# Mutations at a minibinder interface with orotate phosphoribosyltransferase

An isoleucine on a short helix of the target, a bacterial orotate phosphoribosyltransferase, marks the centre of this site, offering a nonpolar surface between charged side chains. The binder is a helical minibinder of 90 residues.

Target sequence: MAGTVNALVSRRRGHFRMESGYHSAWWHELESLFDHPVQLRPFVSELAVRLSSHRPEAVCGPESGGAKLARLIASELGVQCLVAERFETRASGMFPVAYRIPAILRRSASERSVAIVDDAISAGSAVRGAHADLVACGARPVAIGALIVFGDAAARFAADAGLALEGIERLPLELWLPGDCPLCAAGVALETIAAG

Starting binder: SSEERREELEAFFKEFMDFVDEVSGGDPKKFDGIDDDDLTDEQIKKFDELIKEANSILSPMQIYLLYLFLKKGGNKENIDELVDAVIASD

All structures and effects come from computational prediction, and none has been confirmed by experiment.

That isoleucine, target I104, initially lies against binder F16, F31, L66 and Y67. Binder helix 2 meets target R107, while helix 3 crosses the target strand containing C81, V83 and E85. Each design is made from the template, the best binder so far, and its mutations are kept only if it ranks higher.

## F16Y, Y64W and K71R

The calculation strongly disfavors F16Y, Y64W and K71R together. In the template, F16 touches target I104, Y64 rests on target R71, C81 and V83, and K71 pairs with target E63 and E85. The mutant cannot be placed reliably, perhaps because one or more of the larger side chains fits poorly.

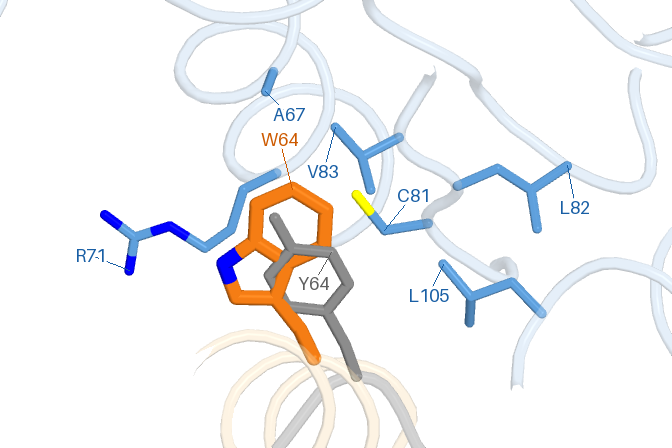
Y64W beside target R71, C81 and V83, with the old side chain gray, the new one orange and target residues blue. Only one of the repeated predictions is pictured each time, with dashes for its possible hydrogen bonds; some don't hold up in repeat predictions, and the text doesn't count them.

## I34Y, I63A and L68F

Predicted affinity is essentially unchanged by I34Y, I63A and L68F. The loop tyrosine lies along target R100, I101 and P102 and hydrogen-bonds to the R100 backbone, while positions 63 and 68 stay peripheral. The binder shifts and F31 leaves target A103 and I104, possibly offsetting the gain.

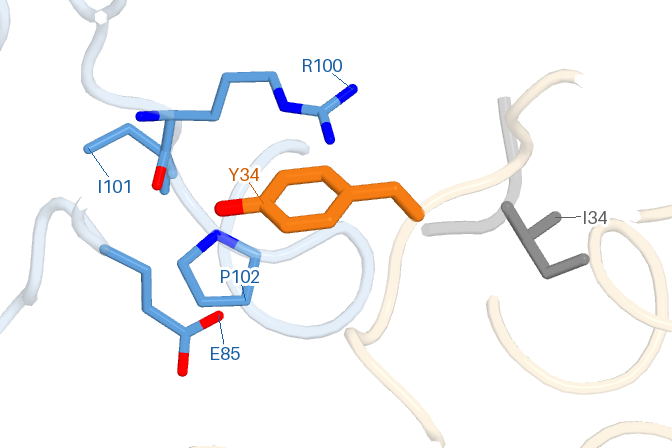
I34Y with target R100, I101 and P102.

## F31Y and I44E

With F31Y and I44E, the design ranks about level with the template. Y31 gives up the phenylalanine's contacts with target A103 and I104, although binder I34 and I51 move onto those residues. On helix 2, E44 only grazes target R107 despite its complementary charge.

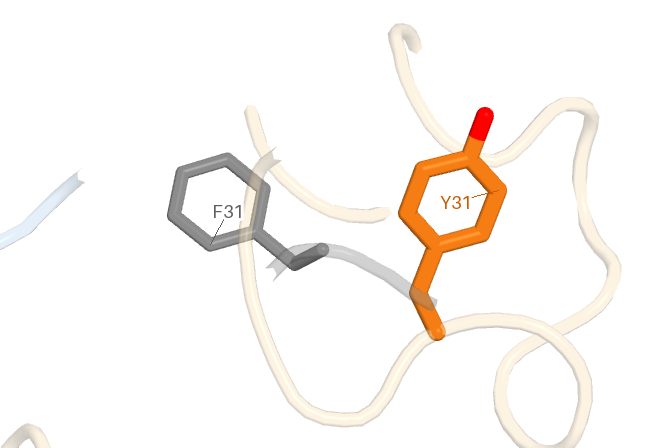
F31Y, with the old binder superimposed on the new pose.

## F31K, N55H and L70I

F31K, N55H and L70I are predicted to strengthen binding, and all enter the template. H55 on helix 2 settles against target S108, and I70 on helix 3 against target I104, where their predecessors made only glancing contact. K31 has no stable partner here, and binder D32 loses its contacts with target R100, P102 and A103. Closer helix packing may outweigh these loop losses, but no single mutation can be credited.

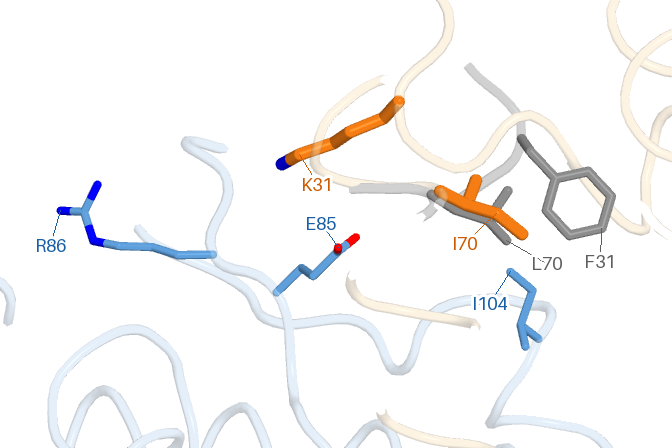
F31K and L70I near target E85, R86 and I104, with the old binder superimposed on the new pose.

## M61I, Y64F and Y67M

The design carrying M61I, Y64F and Y67M ranks far lower. In the template, these helix 3 residues cover target A74, C81, V83 and L105, and Y67 hydrogen-bonds to target E85. Losing both hydroxyls and an aromatic ring may explain why no dependable binding mode emerges, though M61I could also contribute.

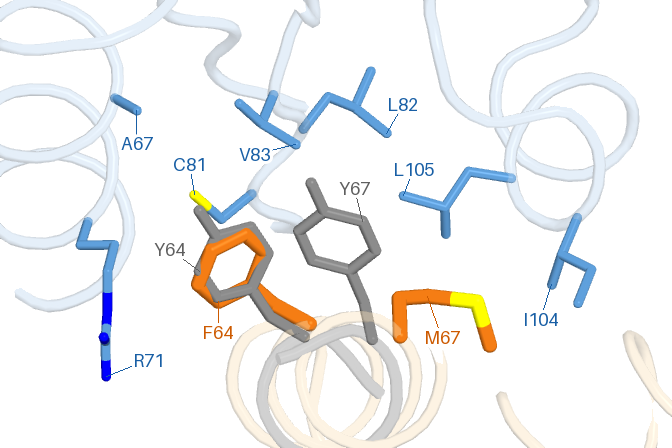
Y64F and Y67M with target R71, C81, V83, I104 and L105.

## I44D and I70L

I44D with the reversion I70L is favored by the calculation, giving a new template. Where isoleucine hardly reached target R107, D44 forms a salt bridge and a backbone hydrogen bond. Binder H55 also gains a hydrogen bond to target S108, while K71 loses its pairing with target E85. Because L70 draws back from target I104, the aspartate is the likelier source of the gain, although it is not tested alone.

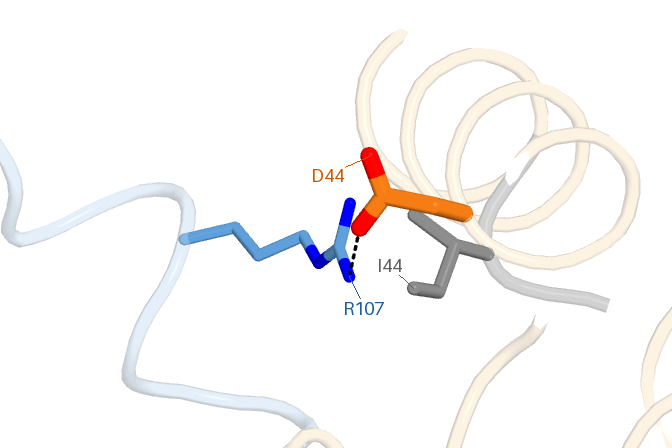
I44D beside target R107.

## D32L and L66F

Predicted affinity is lower with D32L and L66F. The template's D32 now hydrogen-bonds to the backbone of target A103 and I104, whereas leucine only skims that region. Position 66 touches target I104 with either side chain. Losing the loop's hydrogen bonds without replacement is a plausible cause.

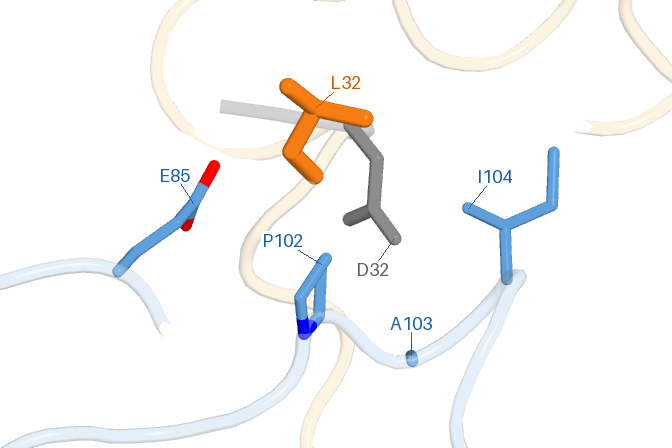
D32L with target E85, P102, A103 and I104.

## G33R, I34V and A54M

G33R, I34V and A54M leave the ranking about the same. R33 finds no lasting partner, V34 keeps the contact with target A103, and M54 reaches target I104 from helix 2. That addition may be balanced by losses elsewhere, including the hydrogen bond from H55 to target S108.

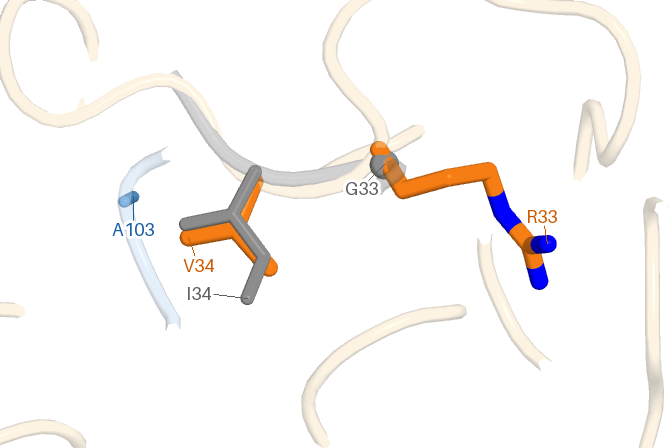
I34V and G33R near target A103.

## I51V and L70P

Together, I51V and L70P are predicted to weaken binding. The shorter V51 retains target R107 but no longer reaches target I104, and P70 makes no stable contact. Proline may also distort helix 3, where neighbouring K71 switches from target E63 to E85.

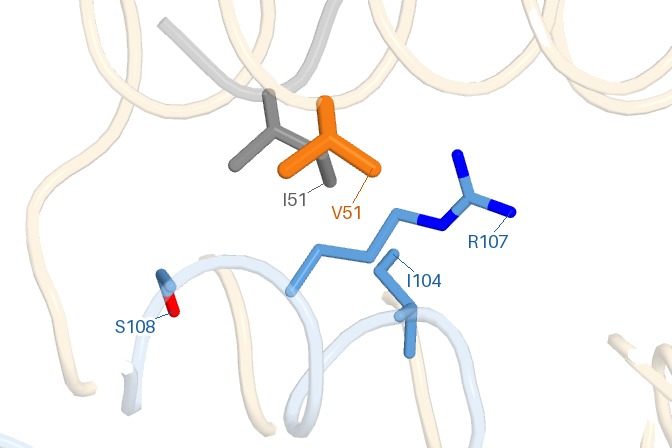
I51V with target I104, R107 and S108.

## D32L, I34V and L66F

The combination of D32L, I34V and L66F is strongly disfavored by the calculation. L32 loses the hydrogen bonds to target A103 and I104, V34 scarcely reaches A103, and F66 stays on I104. The drop exceeds that for D32L and L66F alone, suggesting that the larger I34 matters more once the loop loses its polar anchor.

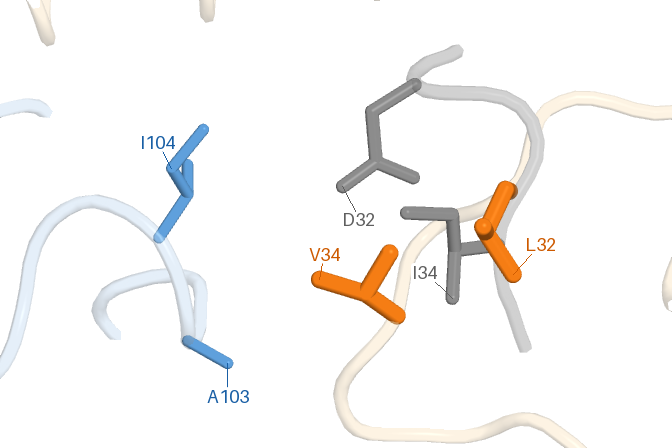
D32L and I34V near target A103 and I104, with the old binder superimposed on the new pose.

## P60Q and L66A

P60Q with L66A ranks lower than the template. At the start of helix 3, Q60 keeps the contact with target V79 and adds a hydrogen bond to the backbone of target Q80. A66, however, largely uncovers target I104. The new bond apparently cannot make up for losing the leucine, the proline or both.

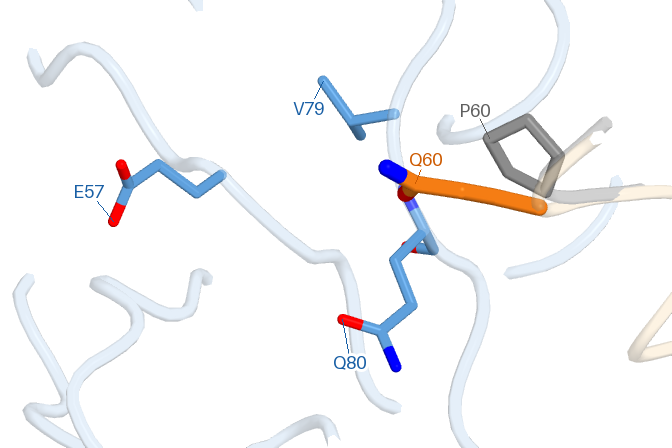
P60Q with target E57, V79 and Q80.

## K14T, K31F and D32L

The calculation is largely indifferent to K14T, K31F and D32L. Position 14 lies outside the interface, and F31 forfeits the salt bridge that K31 now makes with target E63. This time L32 hydrogen-bonds through its backbone to target R100 and A103, and binder D35 pairs with R100. The rearranged loop may thus replace the anchoring supplied by D32.

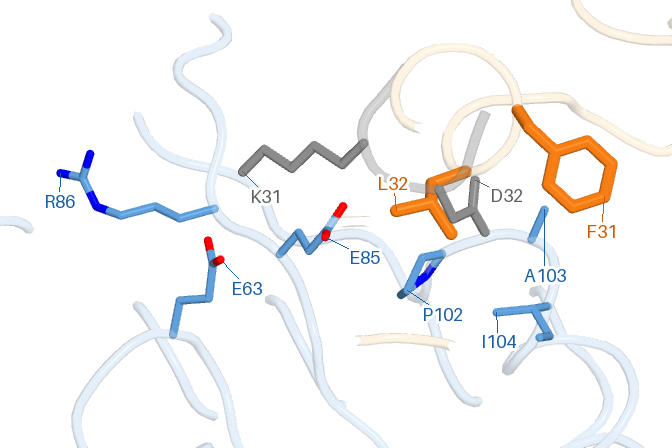
D32L and K31F with target E63, E85, P102, A103 and I104.

## I34T, D36N and L39F

Predicted affinity is much lower after I34T, D36N and L39F. I34 and D36 both rest on target A103 in the template, but none of the new loop residues holds a contact. Binder D44 also loses its hydrogen bond to target R107, so the disturbance appears to spread beyond the loop.

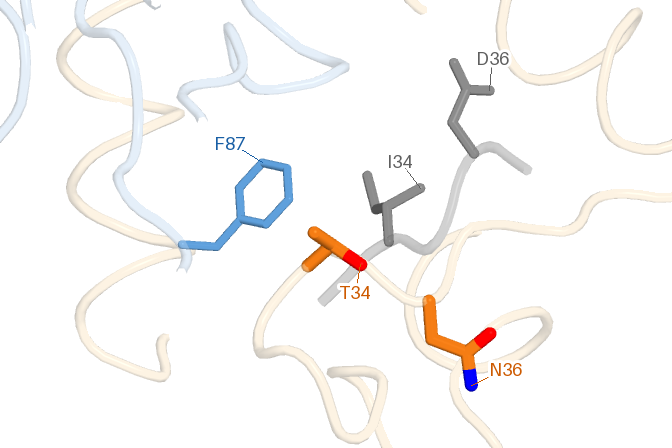
D36N and I34T with target F87, the old binder superimposed on the new pose.

## D32N, F47L and Y64K

D32N, F47L and Y64K are predicted to weaken binding sharply. The template uses D32 at the backbone of target A103 and I104, F47 against target A103 and R107, and Y64 across target R71, C81, V83 and L105. The mutant's placement is uncertain. A lysine near target R71 could be repelled, but any of the mutations might contribute.

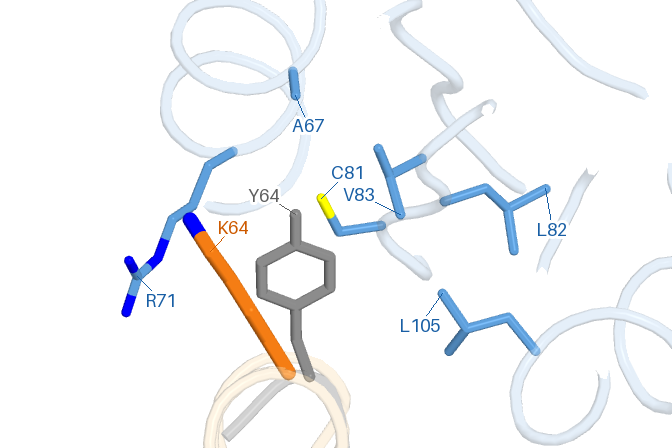
Y64K near target R71, C81, V83 and L105, with the variant superimposed on the template's pose.

## L39F, I63F and L65I

Introducing L39F, I63F and L65I makes little difference to the ranking. F63 extends onto target I104 and L105, while F39 and I65 remain marginal. Binder Y64 meanwhile loses target V83 and L105, so helix 3 seems to exchange one patch of packing for another.

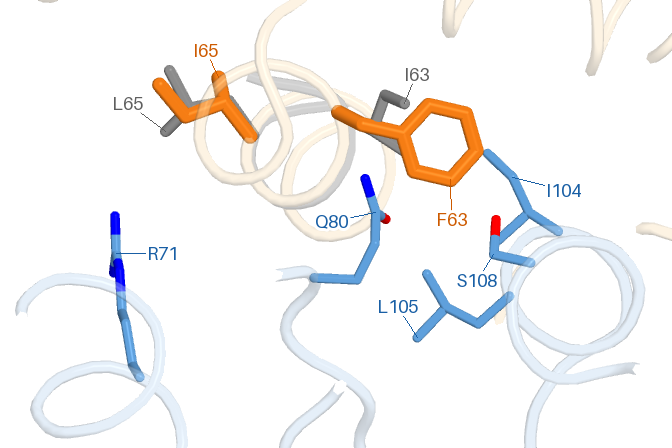
I63F and L65I with target R71, I104 and L105.

## A54M and L66F

Predicted affinity holds steady with A54M and L66F. M54 adds a contact with target I104 and F66 preserves one, while binder D36 and M61 lose target A103 and R71, respectively. Extra bulk around an already covered I104 appears to offer little.

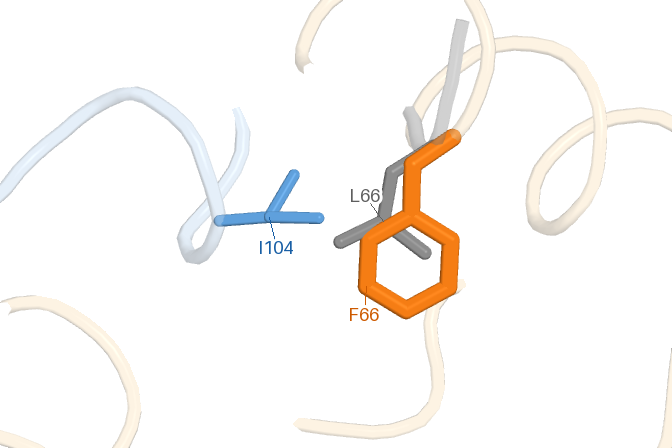
L66F beside target I104.

## D36N, L39F and L70P

The calculation disfavors D36N, L39F and L70P. N36 still touches target A103, but F39 and P70 lose the leucines' faint contacts. Binder D44 and F47 both release target R107, which may account for the decline, along with possible strain from proline in helix 3.

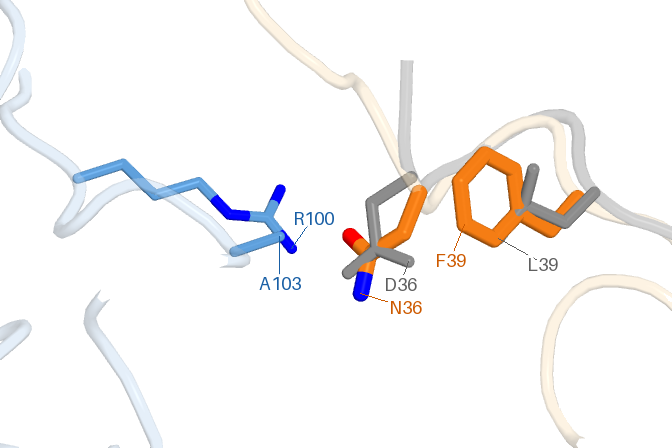
D36N and L39F near target R100 and A103, with the old binder superimposed on the new pose.

## D44E, Y67W and L70F

D44E, Y67W and L70F produce a design that ranks far lower. E44 keeps its charge but loses target R107. W67 covers the same target residues as tyrosine without the hydrogen bond to target E85, and F70 meets target I104 as binder L66 leaves it. The lost polar contacts suggest that precise geometry matters at positions 44 and 67, though their effects are not separated.

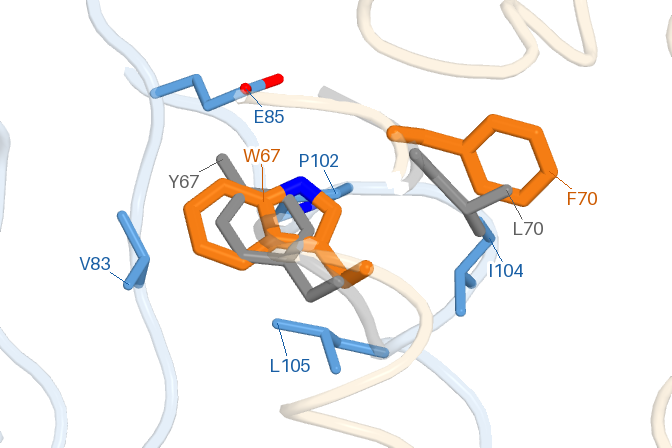
Y67W and L70F with target V83, E85, P102, I104 and L105.

## F31K, I44D and N55H in the final design

The best design is the template established by I44D and I70L. It differs from the starting binder by F31K, I44D and N55H, ranks far higher, and has a confidently predicted interface.

Final binder: SSEERREELEAFFKEFMDFVDEVSGGDPKKKDGIDDDDLTDEQDKKFDELIKEAHSILSPMQIYLLYLFLKKGGNKENIDELVDAVIASD

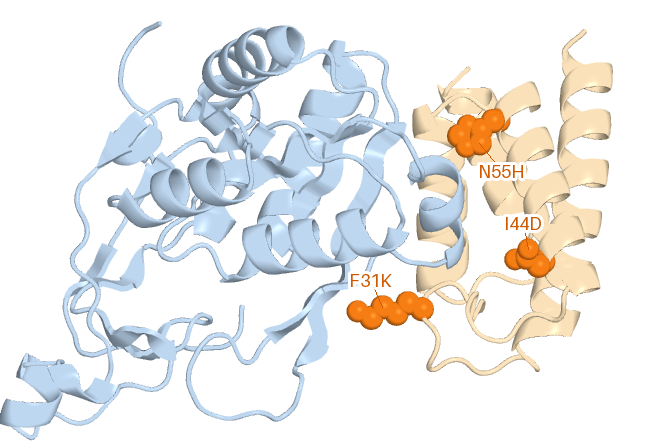
The final complex, with the target pale blue, the binder pale orange and side chains that differ from the start as orange spheres.

The predictions favor a binder that encloses target I104 with nonpolar side chains at F16, I51 and L66, and lays Y64 and Y67 across the adjacent strand, with Y67 hydrogen-bonded to target E85. Around this core, they favor D44, D48 and aromatic F47 at target R107, H55 at target S108, and K31 and K71 at target E63. The binder loop fares best when hydrogen-bonded to the backbone near target A103, with nonpolar I34 alongside.

Because the mutations come in groups, the cautions are inferences. The calculation disfavors designs that replace either tyrosine, put proline at position 70, shorten I51 or L66, detach the loop, or break the pairing of D44 with target R107. Further bulk around target I104 brings no predicted benefit.